User: The target is the U6 snRNA-associated Sm-like protein LSm5, from Saccharomycetaceae, and the binder is a nanobody. What does its site look like?

Target sequence: MSLLPDVLPLEVIDKTIGQAVWIILQSQPNREFTGTLIGFDDFVNVIIEDAVEWGIDPNDDFKEIIIMEHHGRMLLSGNNIAMLVPGGKR

Starting nanobody: QVQLVESGGGLVQPGGSLRLSCAASGFTERPRFAGWFRQDPGKEREFVAALSGGGGIIAYADSVKGRFTISRDNAKNTLYLQMNNPKPEDTAVYYCARLVYDTSDGGGKYYMYWGQGTQVTVSS

Computed backbone of the complex, before any changes:
Amino acid sequence: MSLLPDVLPLEVIDKTIGQAVWIILQSQPNREFTGTLIGFDDFVNVIIEDAVEWGIDPNDDFKEIIIMEHHGRMLLSGNNIAMLVPGGKR
Amino acid sequence: QVQLVESGGGLVQPGGSLRLSCAASGFTERPRFAGWFRQDPGKEREFVAALSGGGGIIAYADSVKGRFTISRDNAKNTLYLQMNNPKPEDTAVYYCARLVYDTSDGGGKYYMYWGQGTQVTVSS
């Protein structure tokens, strides 16, 4: 199974550099991040800045909550990314 | 059986409005992503809009920001795309999609499910 959806080609990702991005990780538990896309490589390893990690409210499945705010830059391995969506915001 | 069924497509005049619906059935897991894509024949599918599973994260392609609004009705298990002020370049087959983490086959995998599509034509 491909870990990256074929609906977000590299040309679209390149246009997202410097802008908000929403990343859904392959890992368990379900982990999602929003942040500023700083850069990426041909394997879609990405660097995001000031990432916000999102979880699900334990009392309401239809409400996301902020789990953690990361300061600075972080690297996400392309192997761990299920989906990268340009423009994700609250 | 899981199923996504789009409806509400058709002919619309520039500056008018149209609302697309995507009814979901048969899914046992909450989606990680629910959204809309569009495609002209012979081209790659293009992202339009998406909601996170809880609805707290919303994303739009730059080409539709301010004109299209994504929403959902959890009671009806239905995703919507409100298309205001459509332009001829919005003419396409519109597909709804869900990204689901499915553990029914063991170790868990992400699957992208697609509807069959609904044609939207914006008259020139």

Advisor: The site lies mostly on the target's strands, with hydrophobic Trp22, Ile24, Trp54, Met83 and Val85 alongside acidic Glu32 and Glu64, and extends into nearby loops. All three of the nanobody's binding loops, CDR1 to CDR3, take part, as do its framework residues Phe37 and Phe47. Numbering is sequential along each chain and follows no antibody scheme.

All structures and effects here are a model's predictions, plausible but untested by experiment.

User: What does Tyr111Ile do in the binder's CDR3?

Advisor: It is predicted to improve binding greatly. Tyr111 rests against Met1 at the very start of the target chain, whereas isoleucine makes no lasting contact with the target. The contacts do not explain the gain. This mutant becomes the parent sequence, the design on which new mutations are made and against which they are judged.

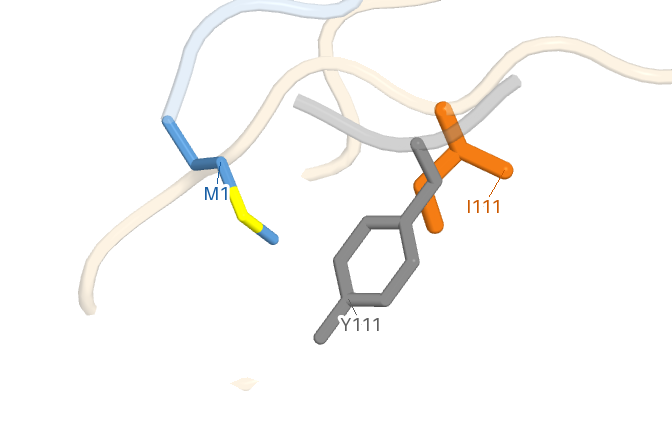
Tyr111Ile near target Met1, with the old side chain in gray, the new one in orange and the target's residues in blue. Here and below, any dashes link polar atoms that lie close in one sampled model; the discussion ignores those that don't recur across predictions.

User: What about Ser52Gly, in CDR2?

Advisor: That is expected to hurt a great deal. Ser52 lies against target Trp22 and hydrogen-bonds to target Glu64, while glycine, with no side chain, only grazes them. Binder Ile57 also trades target Gly88 and Lys89 for Glu64, and binder Met112 picks up target Val7. Losing a hydroxyl well placed for the carboxylate is a likely cause. The parent sequence keeps Ser52.

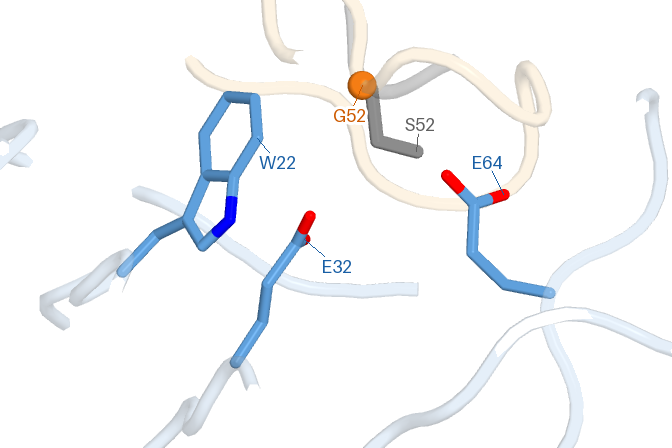
Ser52Gly with target Trp22, Glu32 and Glu64.

User: How does Phe33Tyr fare in CDR1?

Advisor: This mutant is predicted to bind far worse, and it is dropped. Phe33 sits on target Trp22, Met83 and Val85. Tyrosine keeps all three and adds Ile24; elsewhere, binder Trp114 reaches target Val7 and binder Ile57 loses target Lys89. Despite the added contacts, this greasy patch probably has trouble accommodating a longer ring system with a polar group.

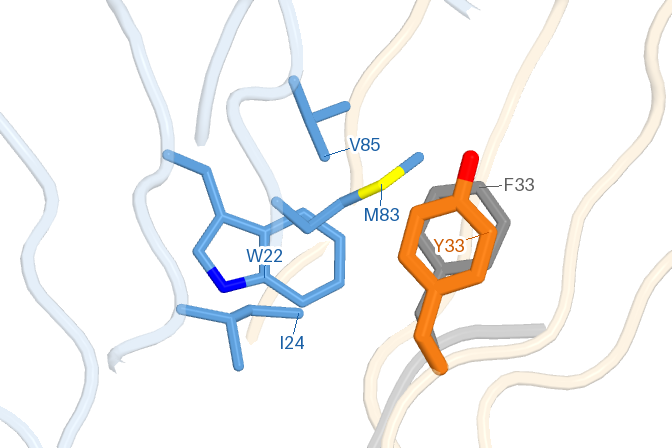
Phe33Tyr among target Trp22, Ile24, Met83 and Val85.

User: And Gly56Ser, in CDR2?

Advisor: It is predicted to stabilize the complex. Glycine offers only a backbone hydrogen bond to target Glu64. Serine retains that bond, adds another from its side chain, and nestles against target Trp54 and Glu64. A small hydrogen-bond donor seems well suited to this acidic spot. Ser56 joins Ile111 in the parent sequence.

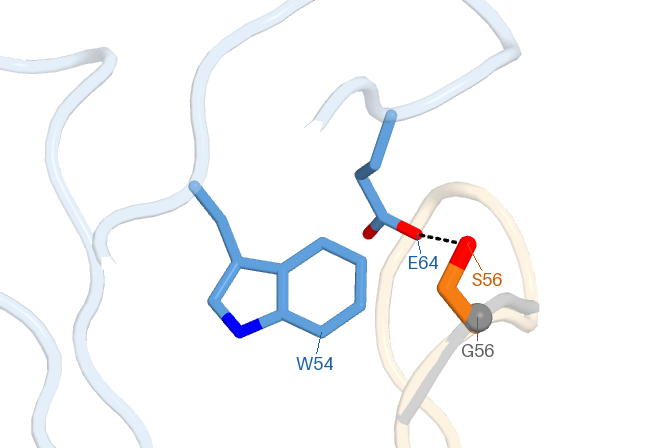
Gly56Ser beside target Trp54 and Glu64.

User: What happens with Phe33Trp?

Advisor: It is predicted to impair binding severely. Tryptophan still meets target Trp22 and gains Ile24, but gives up Met83 and Val85. Binder Met112 also loses target Met83 and binder Ile57 loses target Lys89, although binder Tyr110 gains target Leu25. As with tyrosine, the inference is that a bigger, more polar aromatic fits the patch poorly. Phe33 stays.

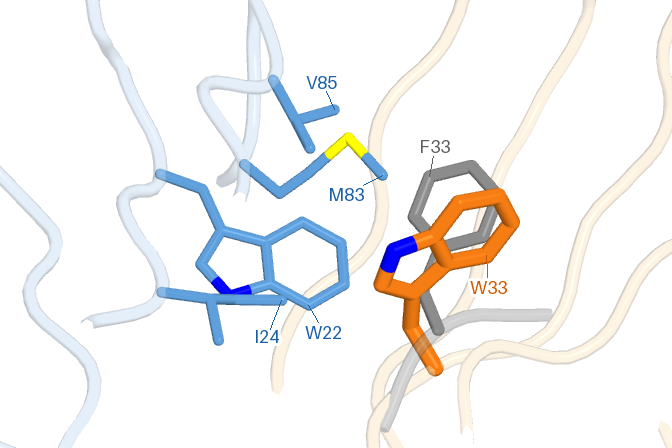
Phe33Trp with target Trp22, Ile24, Met83 and Val85.

User: What if Arg32Asn in CDR1 is combined with Gly53Ser in CDR2?

Advisor: Together they are expected to help. Like the arginine, Asn32 hydrogen-bonds to the backbone of target Pro29, but its other partner changes from target Asn30 to target Glu32. Ser53 preserves the glycine's backbone bond to target Glu64 and adds a bond to the backbone of target Asp61.

Binder Arg30 meanwhile releases that same Asp61 backbone and bonds to target Asn30 and the Pro29 backbone, and binder Tyr110 comes against Pro29 too. The short polar side chains may allow a better hydrogen-bond network, though neither mutation can be credited alone. Both enter the parent sequence.

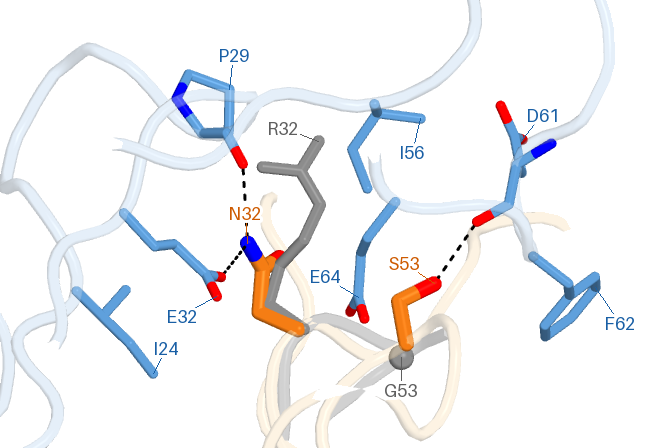
Arg32Asn and Gly53Ser with target residues including Pro29, Glu32, Asp61 and Glu64.

User: How about Gly55His with Ser56Tyr, both in CDR2?

Advisor: The pair is predicted to be strongly deleterious and is not kept. His55 only brushes target Glu64, as the glycine does. Tyr56 still lies against target Trp54 and Glu64, but lacks the serine's backbone and side-chain hydrogen bonds to Glu64. Their loss is a plausible cause, although the histidine may contribute as well.

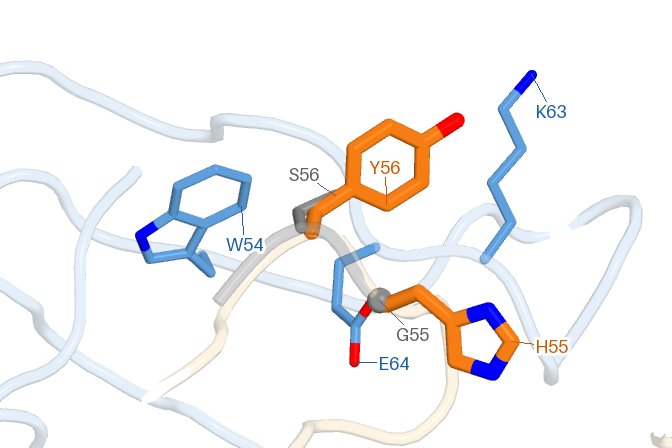
Gly55His and Ser56Tyr near target Trp54, Lys63 and Glu64.

User: And Phe33Tyr together with Ser56His?

Advisor: This mutant is predicted to destabilize the complex greatly. It cannot be placed reliably on the target, so its contacts are unknown. The mutations alter both the Phe33 ring on target Trp22, Met83 and Val85 and the serine that bonds to target Glu64. Phe33Tyr is already unfavorable alone, which leaves the histidine's share uncertain. The parent sequence is unchanged.

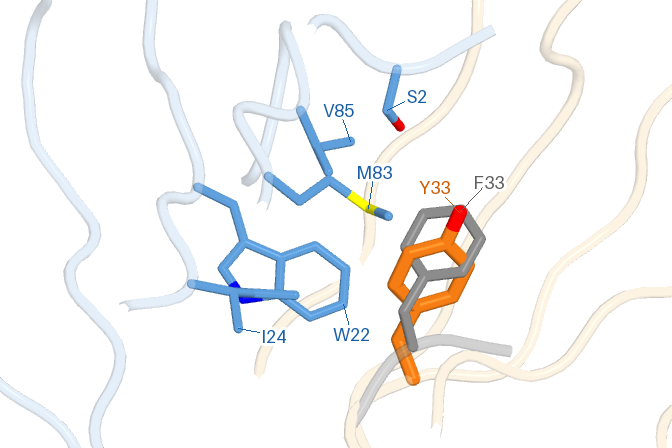
Phe33Tyr with target Ser2, Trp22, Ile24, Met83 and Val85.

User: What does Gly55Arg do?

Advisor: It is predicted to be neutral. Binder Gly55 has only a glancing contact with target Glu64, and arginine hydrogen-bonds to that residue through its backbone. No salt bridge appears, so the position seems to tolerate a long, charged side chain without making use of it. The parent sequence retains glycine.

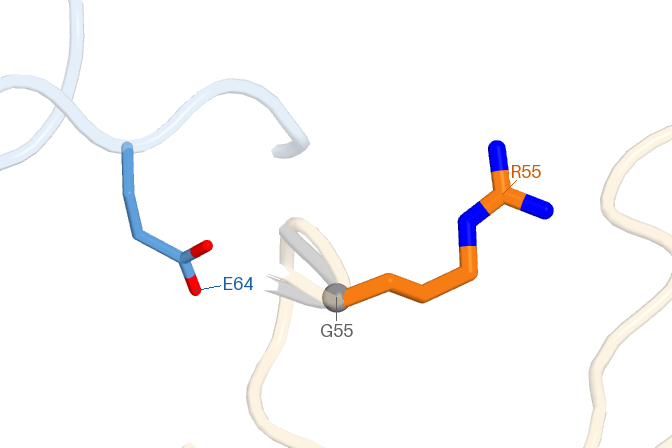
Gly55Arg beside target Glu64.

User: What about Ile57Thr, further along CDR2?

Advisor: This mutant is predicted to bind worse. Ile57 spans target Trp22, Thr34, Trp54, Gly88 and Lys89, while threonine no longer reaches Trp54 or Lys89. Threonine is similarly branched but smaller and more polar, so it probably covers the tryptophan surface less well. Ile57 stays.

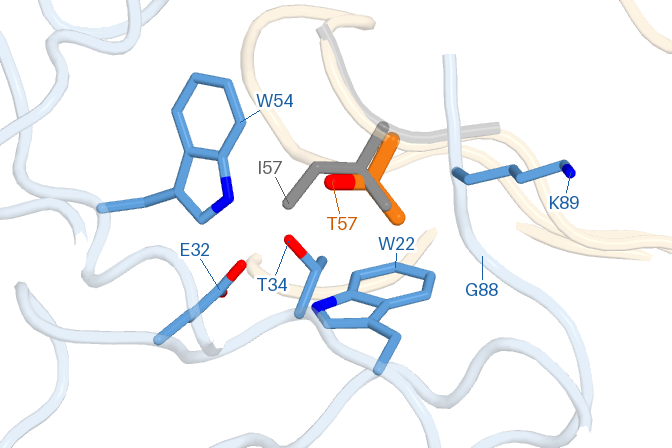
Ile57Thr with target Trp22, Glu32, Thr34, Trp54, Gly88 and Lys89.

User: How does Arg30Lys in CDR1 compare?

Advisor: It is expected to hurt. Arg30 leans on target Ile56 and Asp61 and hydrogen-bonds to target Asn30 and the Pro29 backbone. Lysine keeps the packing and adds target Phe62, but makes neither bond. Since the charge is the same, arginine's broad guanidinium group, with its several donors, seems to be what matters. The mutation is discarded.

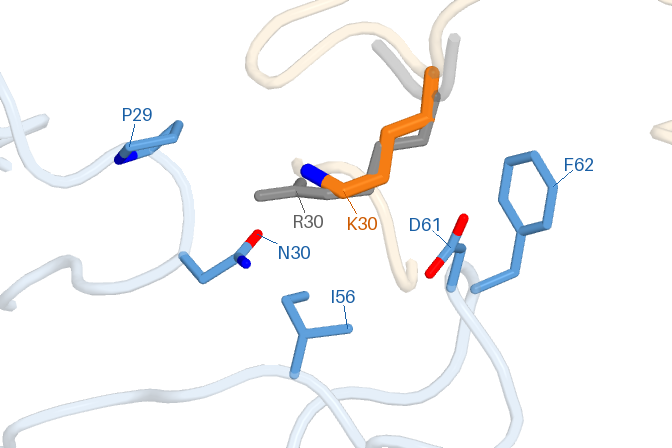
Arg30Lys with target Pro29, Asn30, Ile56, Asp61 and Phe62.

User: And Leu99His, in CDR3?

Advisor: It is predicted to impair binding sharply. Leu99 touches target Ile24, whereas histidine finds no stable partner and the nanobody shifts on the target. A polar ring is probably a poor match for this hydrophobic spot. The parent sequence keeps leucine.

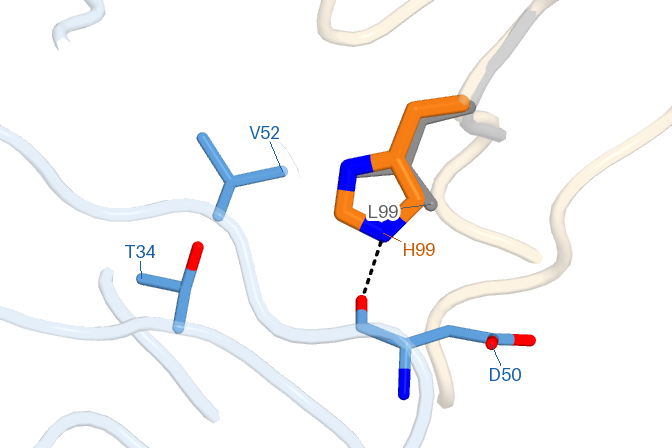
Leu99His, with the old binder overlaid on the new pose, near target Thr34, Asp50 and Val52.

User: What happens with Ser52Ala?

Advisor: The mutation is predicted to be highly deleterious and is left out. Alanine contacts target Trp22 and Glu64 but cannot form the serine's hydrogen bond to Glu64. Next door, binder Ser53 loses its bond to the target Asp61 backbone and rests on target Phe62. Taken with the glycine mutant, this suggests that packing at position 52 cannot replace the hydroxyl.

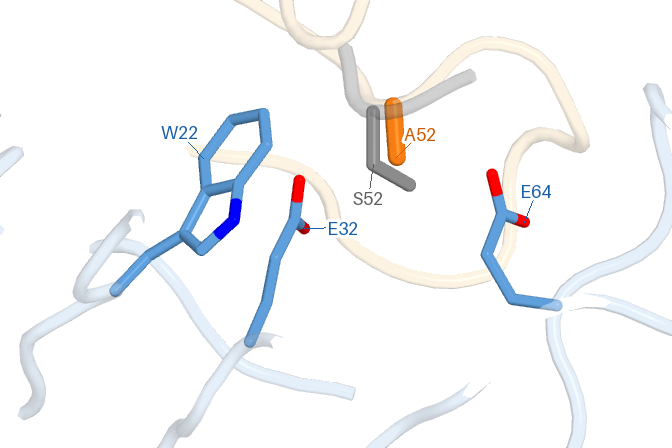
Ser52Ala with target Trp22, Glu32 and Glu64.

User: How does Leu99Phe fare?

Advisor: This mutant is predicted to bind about as well as the parent sequence, which stays as it is. Phenylalanine keeps the leucine's contact with target Ile24 and extends to Ala82 and Met83, while binder Asn32 also meets target Ile24. The position appears to accept either hydrophobic side chain, and the extra contacts bring no evident advantage.

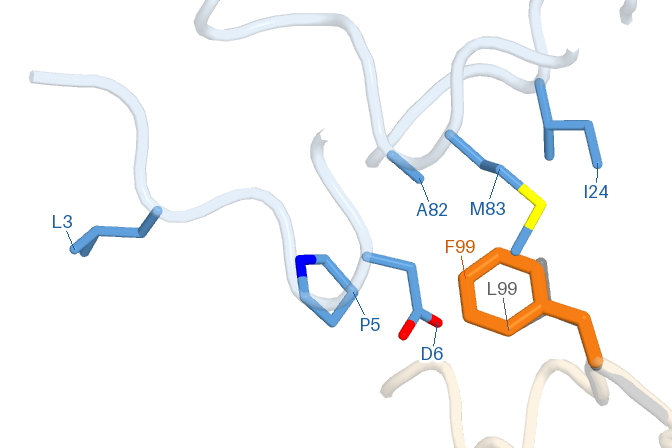
Leu99Phe with target residues including Ile24, Ala82 and Met83.

User: What about Gly54Arg with Ala59Pro, in CDR2?

Advisor: They are expected to hurt badly, and neither is carried forward. In the parent sequence, the Gly54 backbone bonds to target Glu64, and Ala59 skims target Trp22 and the stretch from Val85 to Gly88. The mutant has no trustworthy predicted placement to compare. Replacing a flexible glycine or introducing a rigid proline could each distort the loop, but their effects cannot be separated.

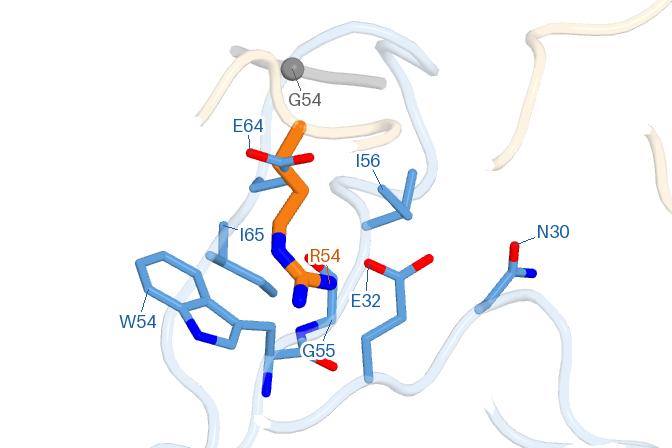
Gly54Arg, with the mutant overlaid on the earlier design's pose, near target residues including Asn30, Glu32, Trp54, Ile56 and Glu64.

User: And Ile57Tyr?

Advisor: It is predicted to destabilize the complex substantially. Tyrosine holds on to target Trp22, Thr34 and Trp54, adds Glu64 and hydrogen-bonds to Glu32, but leaves Gly88 and Lys89. Binder Tyr101 also gains target Ser27. Both replacements for Ile57 lose Lys89, so isoleucine may have the shape needed to bridge the tryptophans and that loop. It stays in the parent sequence.

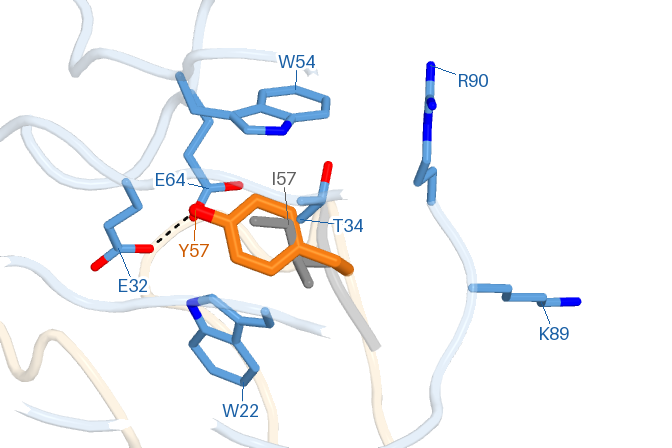
Ile57Tyr with target Trp22, Glu32, Thr34, Trp54, Glu64, Lys89 and Arg90.

User: What does Ser52Gln do?

Advisor: This mutant is predicted to bind worse, so serine is retained. Glutamine lies against target Trp22 and Glu64, but its hydrogen bond goes to target Glu32 instead of Glu64. Binder Ser53 also loses its backbone bond to Glu64. The substitute bond may explain why glutamine costs less than glycine or alanine, yet the side chain seems too long for serine's role.

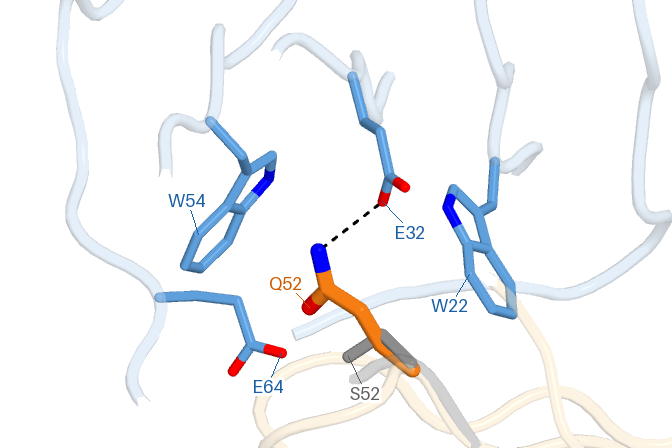
Ser52Gln with target Trp22, Glu32, Trp54 and Glu64.

User: How about Gly54Pro?

Advisor: It is predicted to impair binding greatly and is not adopted. Proline touches target Phe62, Lys63 and Glu64, but has no backbone NH with which to keep the glycine's bond to Glu64. Binder Ser53 loses its bonds to target Asp61 and Glu64 as well. Further away, binder Tyr110 loses target Gln26, while binder Phe33 and Tyr101 gain target Ile24 and Ser27, respectively. The broken hydrogen bonding in CDR2 is the likeliest cause.

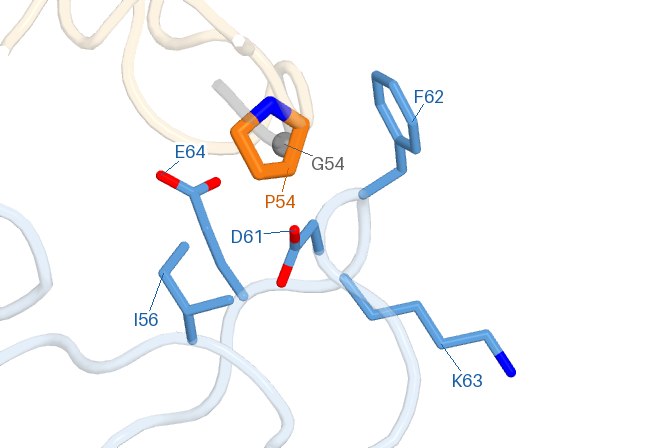
Gly54Pro with target Ile56, Asp61, Phe62, Lys63 and Glu64.

User: Which design is best overall?

Advisor: It is the one carrying Arg32Asn, Gly53Ser, Gly56Ser and Tyr111Ile. It is predicted to bind far better than the starting nanobody, and its interface is modelled with confidence.

Final nanobody: QVQLVESGGGLVQPGGSLRLSCAASGFTERPNFAGWFRQDPGKEREFVAALSSGGSIIAYADSVKGRFTISRDNAKNTLYLQMNNPKPEDTAVYYCARLVYDTSDGGGKYIMYWGQGTQVTVSS

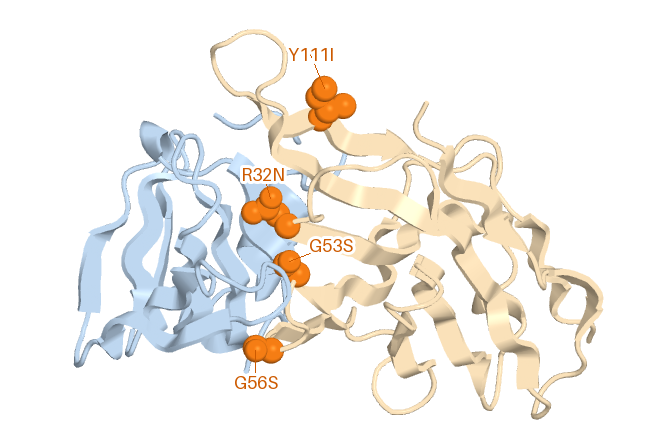
The whole final complex, with the target in pale blue, the binder in pale orange and the side chains that differ from the start as orange spheres.

User: What does this target want from a binder?

Advisor: The predictions favor a CDR2 that surrounds target Glu64 with hydrogen-bond donors: the side chains of Ser52 and Ser56, and the backbone at Ser53, Gly54 and Ser56. Small residues suit these positions, while position 55 tolerates arginine. In CDR1, they favor Arg30 over lysine for bonding to the target's Pro29 and Asn30 loop, and Asn32, assessed only together with Ser53.

They also favor closely fitting nonpolar side chains on the target's strands. Binder Phe33 covers target Trp22, Met83 and Val85, binder Ile57 links the target's tryptophans to its Gly88 and Lys89 loop, and leucine or phenylalanine at position 99 meets target Ile24. Isoleucine is preferred to tyrosine at position 111, for reasons the contacts leave open. Binder Tyr110 and the backbone bond from Ile58 to target Lys89 also support the modelled interface, though no mutant probes them.

The predictions argue against larger, more polar aromatics at position 33, histidine at 99, threonine or tyrosine at 57, proline at 54 and replacing Ser52. Added contacts are not expected to make up for a poor fit on the hydrophobic patch or for lost hydrogen bonds to target Glu64.